Scientist: The target is a YcfA family protein: MPAFAPIKRRELIRCLKEFGFEGPYAGGKHEFMLKDELRLTLPNPHRSDIGKSLLAKILDEAGISREEWENL

The starting antibody Fv, with its heavy (HC) and light (LC) chains each numbered sequentially, is: VH: EVQLLESGGGLVQPGGSLRLSCAASGFTFSSSGMSWVRQAPGKGLEWVSAIRGSDGSTYYADSVKGRFTISRDNSKNTLYLQMNSLRAEDTAVYYCAKYSGARGYWGQGTLVTVSS VL: DIQMTQSPSSLSASVGDRVTITCRASQSIETLANWYQQKPGKAPKLLIYAANNLESGVPSRFSGSGSGTDFTLTISSLQPEDFATYYCQQVLNLYRRTFGQGTKVEIK

Structure prediction before any mutation:
């Protein structure tokens, strides 16, 4: 169950798949995931966790509320 | 499970009209992009038309633009293709398709024959 | 529209052969190419999505590769049930998902 806290990129992807996103797929500079008509750009791989601020932005772009995320 | 069932195909004379229906279930129809794909006898697959889930914008192949109209009725979970001014080259099996990310789901098709 | 050009148009091969079909897009479609199998009188069946992802229930002898403009479908060991026509499809343009012209695979 993901908390609303810094998260590893692999775990973010795993959780997005549980929300119905497909991927990741290779794009130009960034990988992306798809759900229905939505294309969600992923941050590039990095050693450090994805921080709360960036996570919030990603979830907003994905259409996932904090409540939905934490209840996963 | 995504299910798509086309109907309304049949025999029609050139210049005539026909309305195809596609009954959908197993997904949120109102937010899904949908399309029609056709295949003439002995020929390949040809994309015909699409409708965007988010705002209902419509798109058409040049071969059907101005003659065909794609529409949807979200209260009936049904996609439509109104075909006017039909020509012999419109003879084909017409498939309903649902977009799902990179994947697509297809119905079994309905045959339209345009002949004198 | 993005044009998809398949090669070859047809091929004849024996059971057990490795079969390769190629598809070229008129512009980069990233990895967003699909492959379908169609048998006479049947609707197309999705085999590979987004270049190299095997659809559930598709035998592992099918594989896909490529990115940008050049894509390949491979059947590692052709089986009698693989007699069919194969189509590539670009899915970069969500609302104009165009197809290659098809490749008919005949078994000797």
């Amino acid at each position: 169950m993901p908390a609303f806290a810094p998260i590893k990129r692999r775990e973010l992807i795993r959780c997005l798949k549980e929300f119905g996103f497909e991927g990741p797929y290779a794009g130009g500079k960034h990988e992306f995931m798809l759900k229905d008509e939505l294309r969600l750009t992923l941050p590039n791989p990095h050693r450090s966790d994805i921080g709360k601020s960036l996570l919030a932005k990603i979830l907003d772009e994905a259409g996932i509320s904090r409540e939905e995320w934490e209840n996963l | 499970e995504v299910q798509l069932l086309e109907s309304g195909g049949g025999l029609v004379q050139p210049g005539g009209s026909l309305r195809l229906s596609c009954a959908a279930s197993g997904f949120t129809f109102s937010s899904s992009g949908m399309s029609w794909v056709r295949q003439a006898p002995g020929k390949g697959l040809e994309w015909v038309s699409a409708i965007r889930g988010s705002d209902g914008s419509t798109y058409y192949a040049d071969s059907v633009k101005g003659r065909f109209t794609i529409s949807r009725d979200n209260s009936k979970n049904t996609l439509y293709l109104q075909m006017n001014s039909l020509r012999a080259e419109d003879t084909a099996v017409y498939y309903c398709a649902k977009y799902s990310g990179a994947r697509g789901y297809w119905g079994q098709g309905t045959l339209v024959t345009v002949s004198s | 529209d993005i044009q998809m050009t398949q090669s070859p148009s047809s091929l004849s091969a024996s059971v057990g052969d490795r079969v390769t079909i190629t598809c070229r897009a008129s512009q980069s479609i990233e990895t967003l190419a699909n492959w379908y199998q169609q048998k006479p009188g049947k609707a197309p069946k999705l085999l590979i999505y987004a270049a190299n992802n095997l659809e559930s229930g598709v035998p592992s002898r099918f594989s896909g590769s490529g990115s940008g403009t050049d894509f390949t479908l491979t059947i590692s060991s052709l089986q009698p049930e693989d007699f069919a026509t194969y189509y590539c499809q670009q899915v970069l343009n969500l609302y104009r998902r165009t197809f290659g012209q098809g490749t008919k695979v005949e078994i000797k």

Colleague: Every structure and binding effect we discuss is computed, not measured.

Scientist: The first mutant pairs HC Gly101Trp with LC Tyr95Lys. Gly101 shares a backbone hydrogen bond with target Asp36, and Tyr95 rests against target Glu37. What happens?

Colleague: It is predicted to impair binding severely, with no reliable placement on the target. Tryptophan may crowd the target loop, or lysine may replace the aromatic ring poorly.

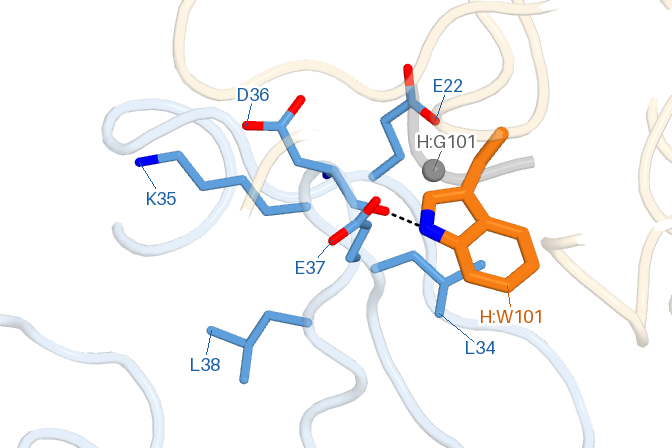
HC Gly101Trp is shown with the old residue gray, the new orange, and target residues including Asp36 and Glu37 blue. Here and below, any dashes link polar atoms that lie close in one sampled model; the text counts only contacts that most of the models share.

Scientist: What about HC Arg52Asn with HC Ser100Lys? Arg52 grazes target Glu37, and Ser100 grazes target Glu22 and Asp36.

Colleague: That comes out behind in the prediction. Asn52 lies against Glu37 and Lys100 against Glu22, but HC Ser54 loses its backbone hydrogen bond to Glu37. The added contact may cost some fit around that glutamate.

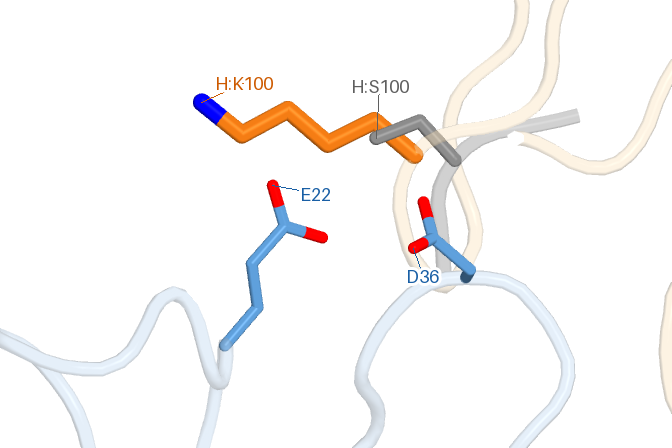
HC Ser100Lys appears with target Glu22 and Asp36.

Scientist: Take HC Gly33Arg with LC Asn53Val. The glycine's backbone hydrogen-bonds to target Glu37, while Asn53 brushes target Tyr25.

Colleague: Predicted binding is sharply diminished, and the complex has no dependable arrangement. Arginine might not fit where glycine sits, though neither change is tested alone.

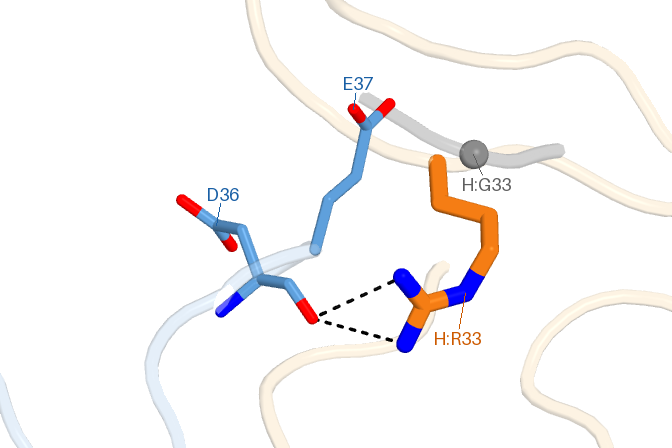
HC Gly33Arg is drawn with target Asp36 and Glu37.

Scientist: HC Arg103 forms a salt bridge with target Glu22, and LC Leu94 leans on target Glu37. How do HC Arg103Asn and LC Leu94His fare?

Colleague: They are predicted to destabilize the complex greatly, leaving the new contacts uncertain. Neutral asparagine cannot keep a salt bridge, which may contribute.

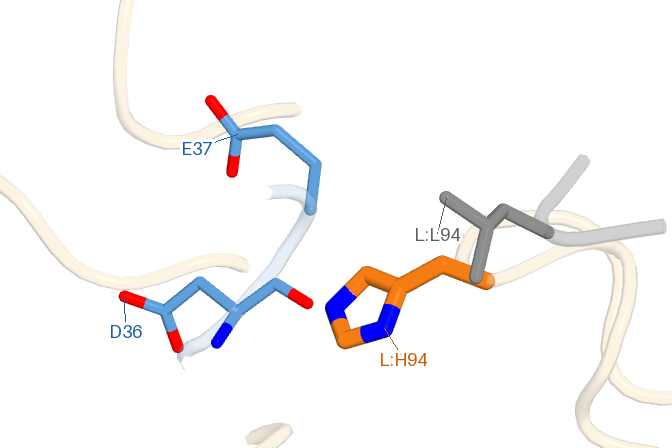
LC Leu94His is shown with target Asp36 and Glu37.

Scientist: And HC Arg103Ser with LC Leu32Lys? That replaces the same arginine and a leucine lying against target Phe32.

Colleague: This mutant falls far behind in the prediction, with no trustworthy binding geometry. Besides removing the salt bridge, it puts a charge where the phenylalanine probably prefers a nonpolar neighbor.

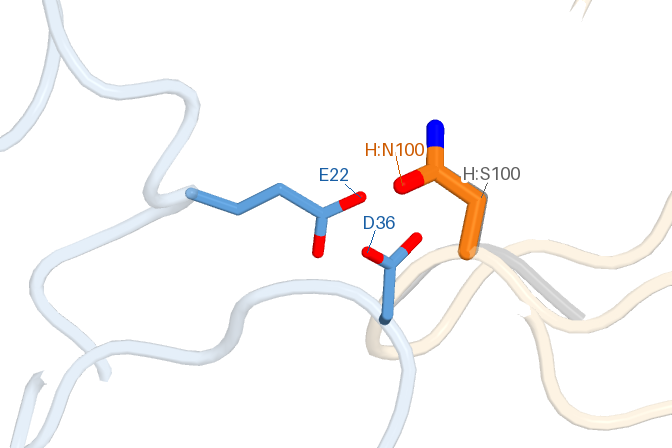
HC Ser100Asn appears with target Glu22 and Asp36.

Scientist: HC Ser54Ala with HC Ser100Asn is the mutant that comes just before that arginine and leucine pair. Ser54 bonds through its backbone to target Glu37, and Ser100 skims target Glu22 and Asp36.

Colleague: Predicted binding is essentially unchanged, so the starting antibody remains the working design. Ala54 only brushes Glu37, and Asn100 keeps the serine's faint contacts. HC Arg52 settles against Glu37, perhaps offsetting the lost bond.

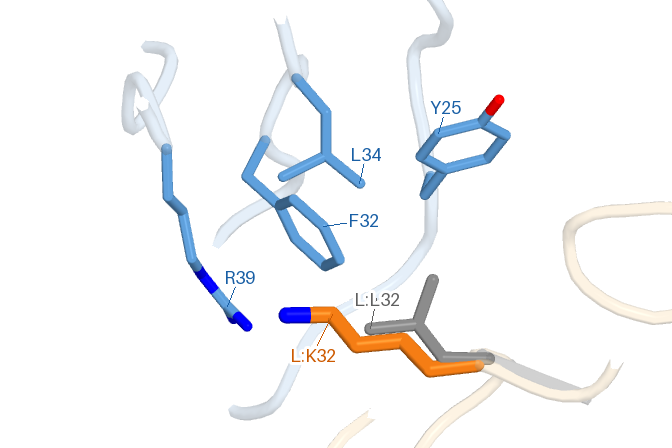
LC Leu32Lys is overlaid on the earlier design's pose, with target Tyr25, Phe32, Leu34 and Arg39.

Scientist: What do HC Ser31Trp and LC Ala50Tyr do? Ser31 just reaches target Glu37, and Ala50 sits against target Tyr25.

Colleague: They are predicted to impair binding heavily, and no convincing pose emerges. Both add large rings, so crowding is plausible, particularly where alanine already meets Tyr25.

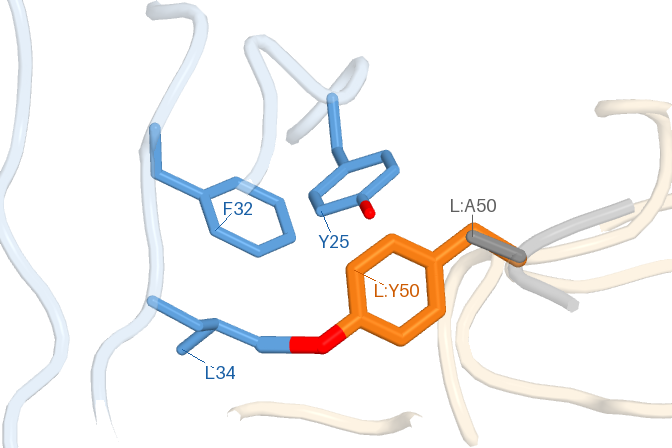
LC Ala50Tyr is drawn with target Tyr25, Phe32 and Leu34.

Scientist: Consider LC Thr31Glu with LC Asn53Ile. Both old residues lightly touch target Tyr25, and Thr31 also skims target Ala26.

Colleague: The pair is predicted to diminish binding. Glu31 gains a hydrogen bond to the Ala26 backbone, and Ile53 stays marginal, so the contacts don't explain the loss.

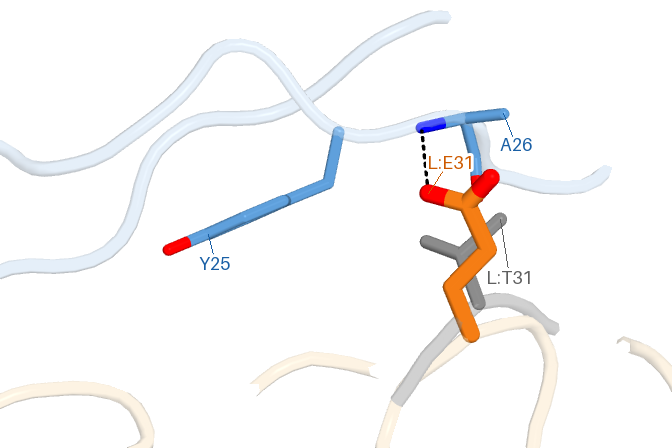
LC Thr31Glu appears with target Tyr25 and Ala26.

Scientist: How about HC Tyr99Phe with HC Gly104Ser? Tyr99 grazes target Asp36, and Gly104 has no lasting target contact.

Colleague: This is predicted to improve binding and becomes the working design. Neither new residue steadily touches the target, but HC Ser100 now hydrogen-bonds to Asp36's side chain and backbone, and HC Arg103 rests on target Glu22. HC Gly33's bond to target Glu37 and HC Lys98's salt bridge to Asp36 disappear. The pair may act indirectly, by reshaping the third HC binding loop.

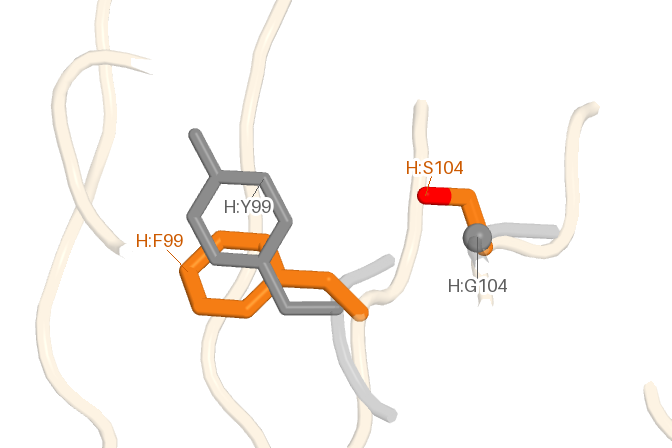
HC Tyr99Phe and HC Gly104Ser are shown with no target residue close enough to draw.

Scientist: On that background, what about LC Thr31Val with LC Asn93Asp? Thr31 brushes target Tyr25 and Ala26, while Asn93 makes no consistent target contact.

Colleague: Together they are predicted to boost binding, and both join the working design. Val31 nestles against Tyr25, while Asp93 still lacks a steady partner on the target. Trading a hydroxyl for a methyl plausibly suits the aromatic ring, though valine cannot take sole credit.

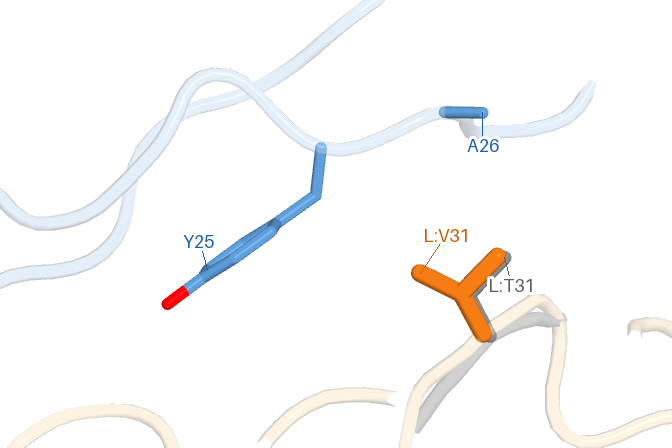
LC Thr31Val is drawn with target Tyr25 and Ala26.

Scientist: Next is HC Arg52Ile with LC Leu94Ile. Arg52 skims target Glu37, and Leu94 lies against it.

Colleague: The prediction is about level, so the working design stays. Both isoleucines press on Glu37, HC Gly33 regains its bond there, and LC Glu30 meets target Gly27. However, LC Tyr95 loses the packing and hydrogen bond it has with Glu37 in the working design. Gains and losses may cancel.

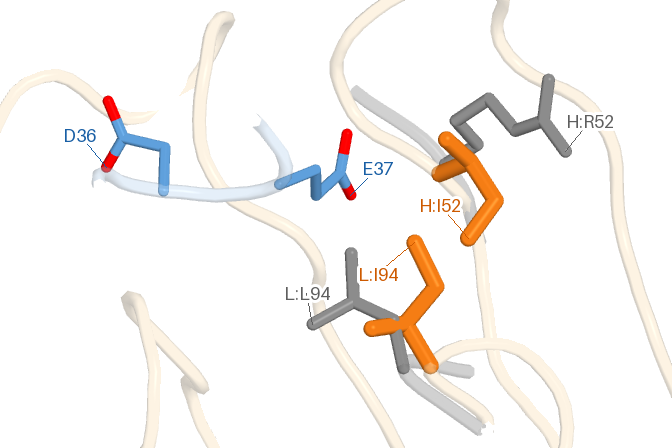
LC Leu94Ile and HC Arg52Ile appear with target Asp36 and Glu37.

Scientist: And HC Arg52His with HC Gly101Asn? Arg52 has that faint contact with target Glu37, and Gly101 its backbone bond to target Asp36.

Colleague: They are predicted to destabilize the complex severely. His52 hydrogen-bonds to Glu37, and Asn101 keeps the backbone bond while adding contacts with target Glu22, Leu34, Lys35 and Asp36. Yet HC Ser100 loses both bonds to Asp36, and LC Tyr95 its bond to Glu37. The newcomers may displace better interactions than they supply.

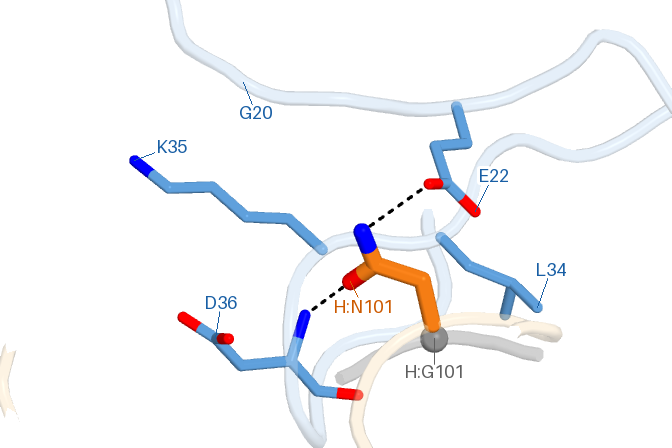
HC Gly101Asn is shown with target residues including Glu22, Leu34, Lys35 and Asp36.

Scientist: LC Glu30 forms a salt bridge with target Arg39, and LC Tyr95 holds target Glu37. What follows from LC Glu30Ala and LC Tyr95Arg?

Colleague: That mutant comes out far behind in the prediction. Ala30 merely grazes target Ala26, and Arg95 finds no stable contact despite the acidic loop. HC Arg52 moves against Glu37, apparently too little to replace the two lost interactions.

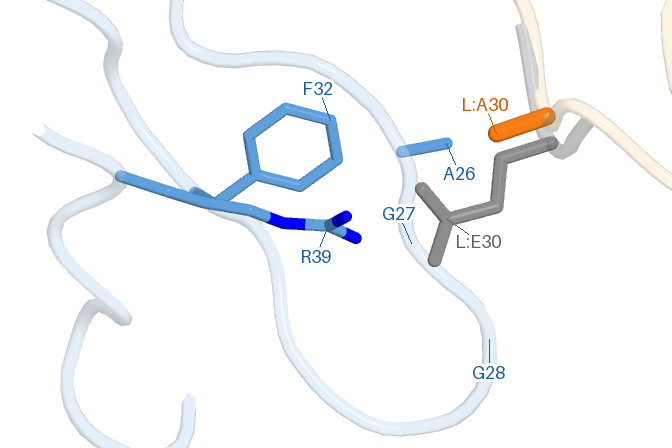
LC Glu30Ala is drawn with target residues including Ala26, Phe32 and Arg39.

Scientist: What about HC Arg103Asn with LC Glu30Trp? Arg103 now rests on target Glu22, and Glu30 pairs with target Arg39.

Colleague: Predicted binding is greatly impaired. Asn103 hydrogen-bonds to Glu22, Trp30 spreads over target Gly27, Phe32 and Arg39, and the LC Leu92 backbone bonds to Arg39. These neutral contacts probably fail to replace the complementary charges.

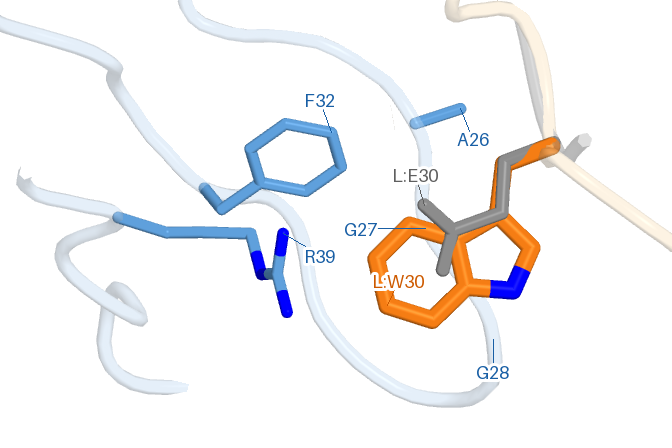
LC Glu30Trp appears with target residues including Gly27, Phe32 and Arg39.

Scientist: How do HC Ser100Lys and HC Gly101Trp fare? Both old residues hydrogen-bond to target Asp36.

Colleague: They are predicted to diminish binding drastically. Lys100 touches Asp36 without the serine's bonds, while Trp101 keeps its backbone bond and reaches target Leu34 and Glu37 through Arg39. HC Gly33 regains its bond to Glu37 and HC Arg103 its salt bridge to target Glu22, but HC Ser54 and HC Ala102 lose their backbone bonds to those glutamates. The bulk may distort the polar network.

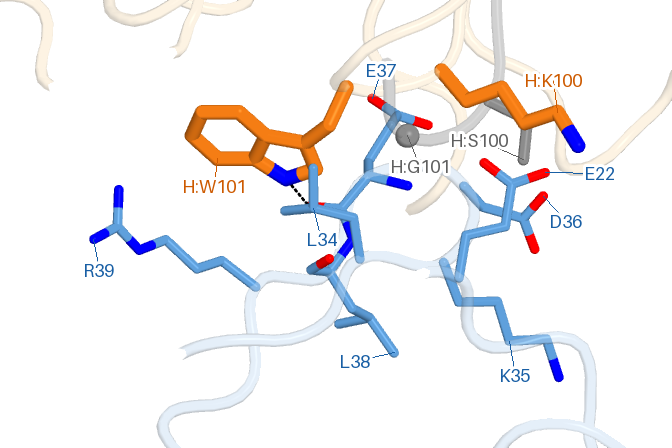
HC Gly101Trp and HC Ser100Lys are shown with target Glu22 and Leu34 through Arg39.

Scientist: Which design comes out best overall?

Colleague: The working design with HC Tyr99Phe, HC Gly104Ser, LC Thr31Val and LC Asn93Asp is predicted to improve binding over the start, with moderate confidence in its interface. Its sequence is: VH: EVQLLESGGGLVQPGGSLRLSCAASGFTFSSSGMSWVRQAPGKGLEWVSAIRGSDGSTYYADSVKGRFTISRDNSKNTLYLQMNSLRAEDTAVYYCAKFSGARSYWGQGTLVTVSS VL: DIQMTQSPSSLSASVGDRVTITCRASQSIEVLANWYQQKPGKAPKLLIYAANNLESGVPSRFSGSGSGTDFTLTISSLQPEDFATYYCQQVLDLYRRTFGQGTKVEIK

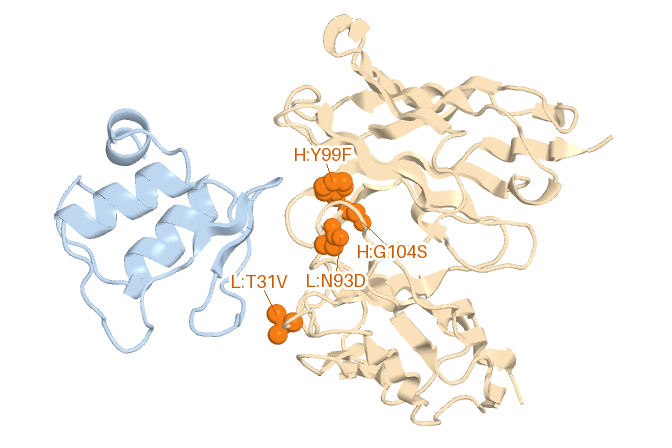
The final complex shows the target pale blue, the binder pale orange, and side chains differing from the start as orange spheres.

Scientist: So what does this target want from a binder?

Colleague: The predictions favor small residues offering hydrogen bonds, often through the backbone, to its acidic groups: HC Gly53 and Ser54 for target Glu37, HC Ser100 and Gly101 for target Asp36, and HC Ala102 for target Glu22. LC Tyr95 and an aliphatic residue at LC 94 also enclose Glu37. Opposite charges are favored where HC Arg103 meets Glu22 and LC Glu30 meets target Arg39. Modest nonpolar side chains suit the aromatic patch, with LC Val31 and Ala50 on target Tyr25, and LC Leu32 on target Phe32.

Because the changes come in pairs, individual preferences remain inferences. Still, the predictions argue against enlarging HC Gly33, HC Gly101 or LC Ala50, removing those matched charges, or adding lysine or arginine simply because a target loop is acidic. They favor preserving the fit over accumulating contacts.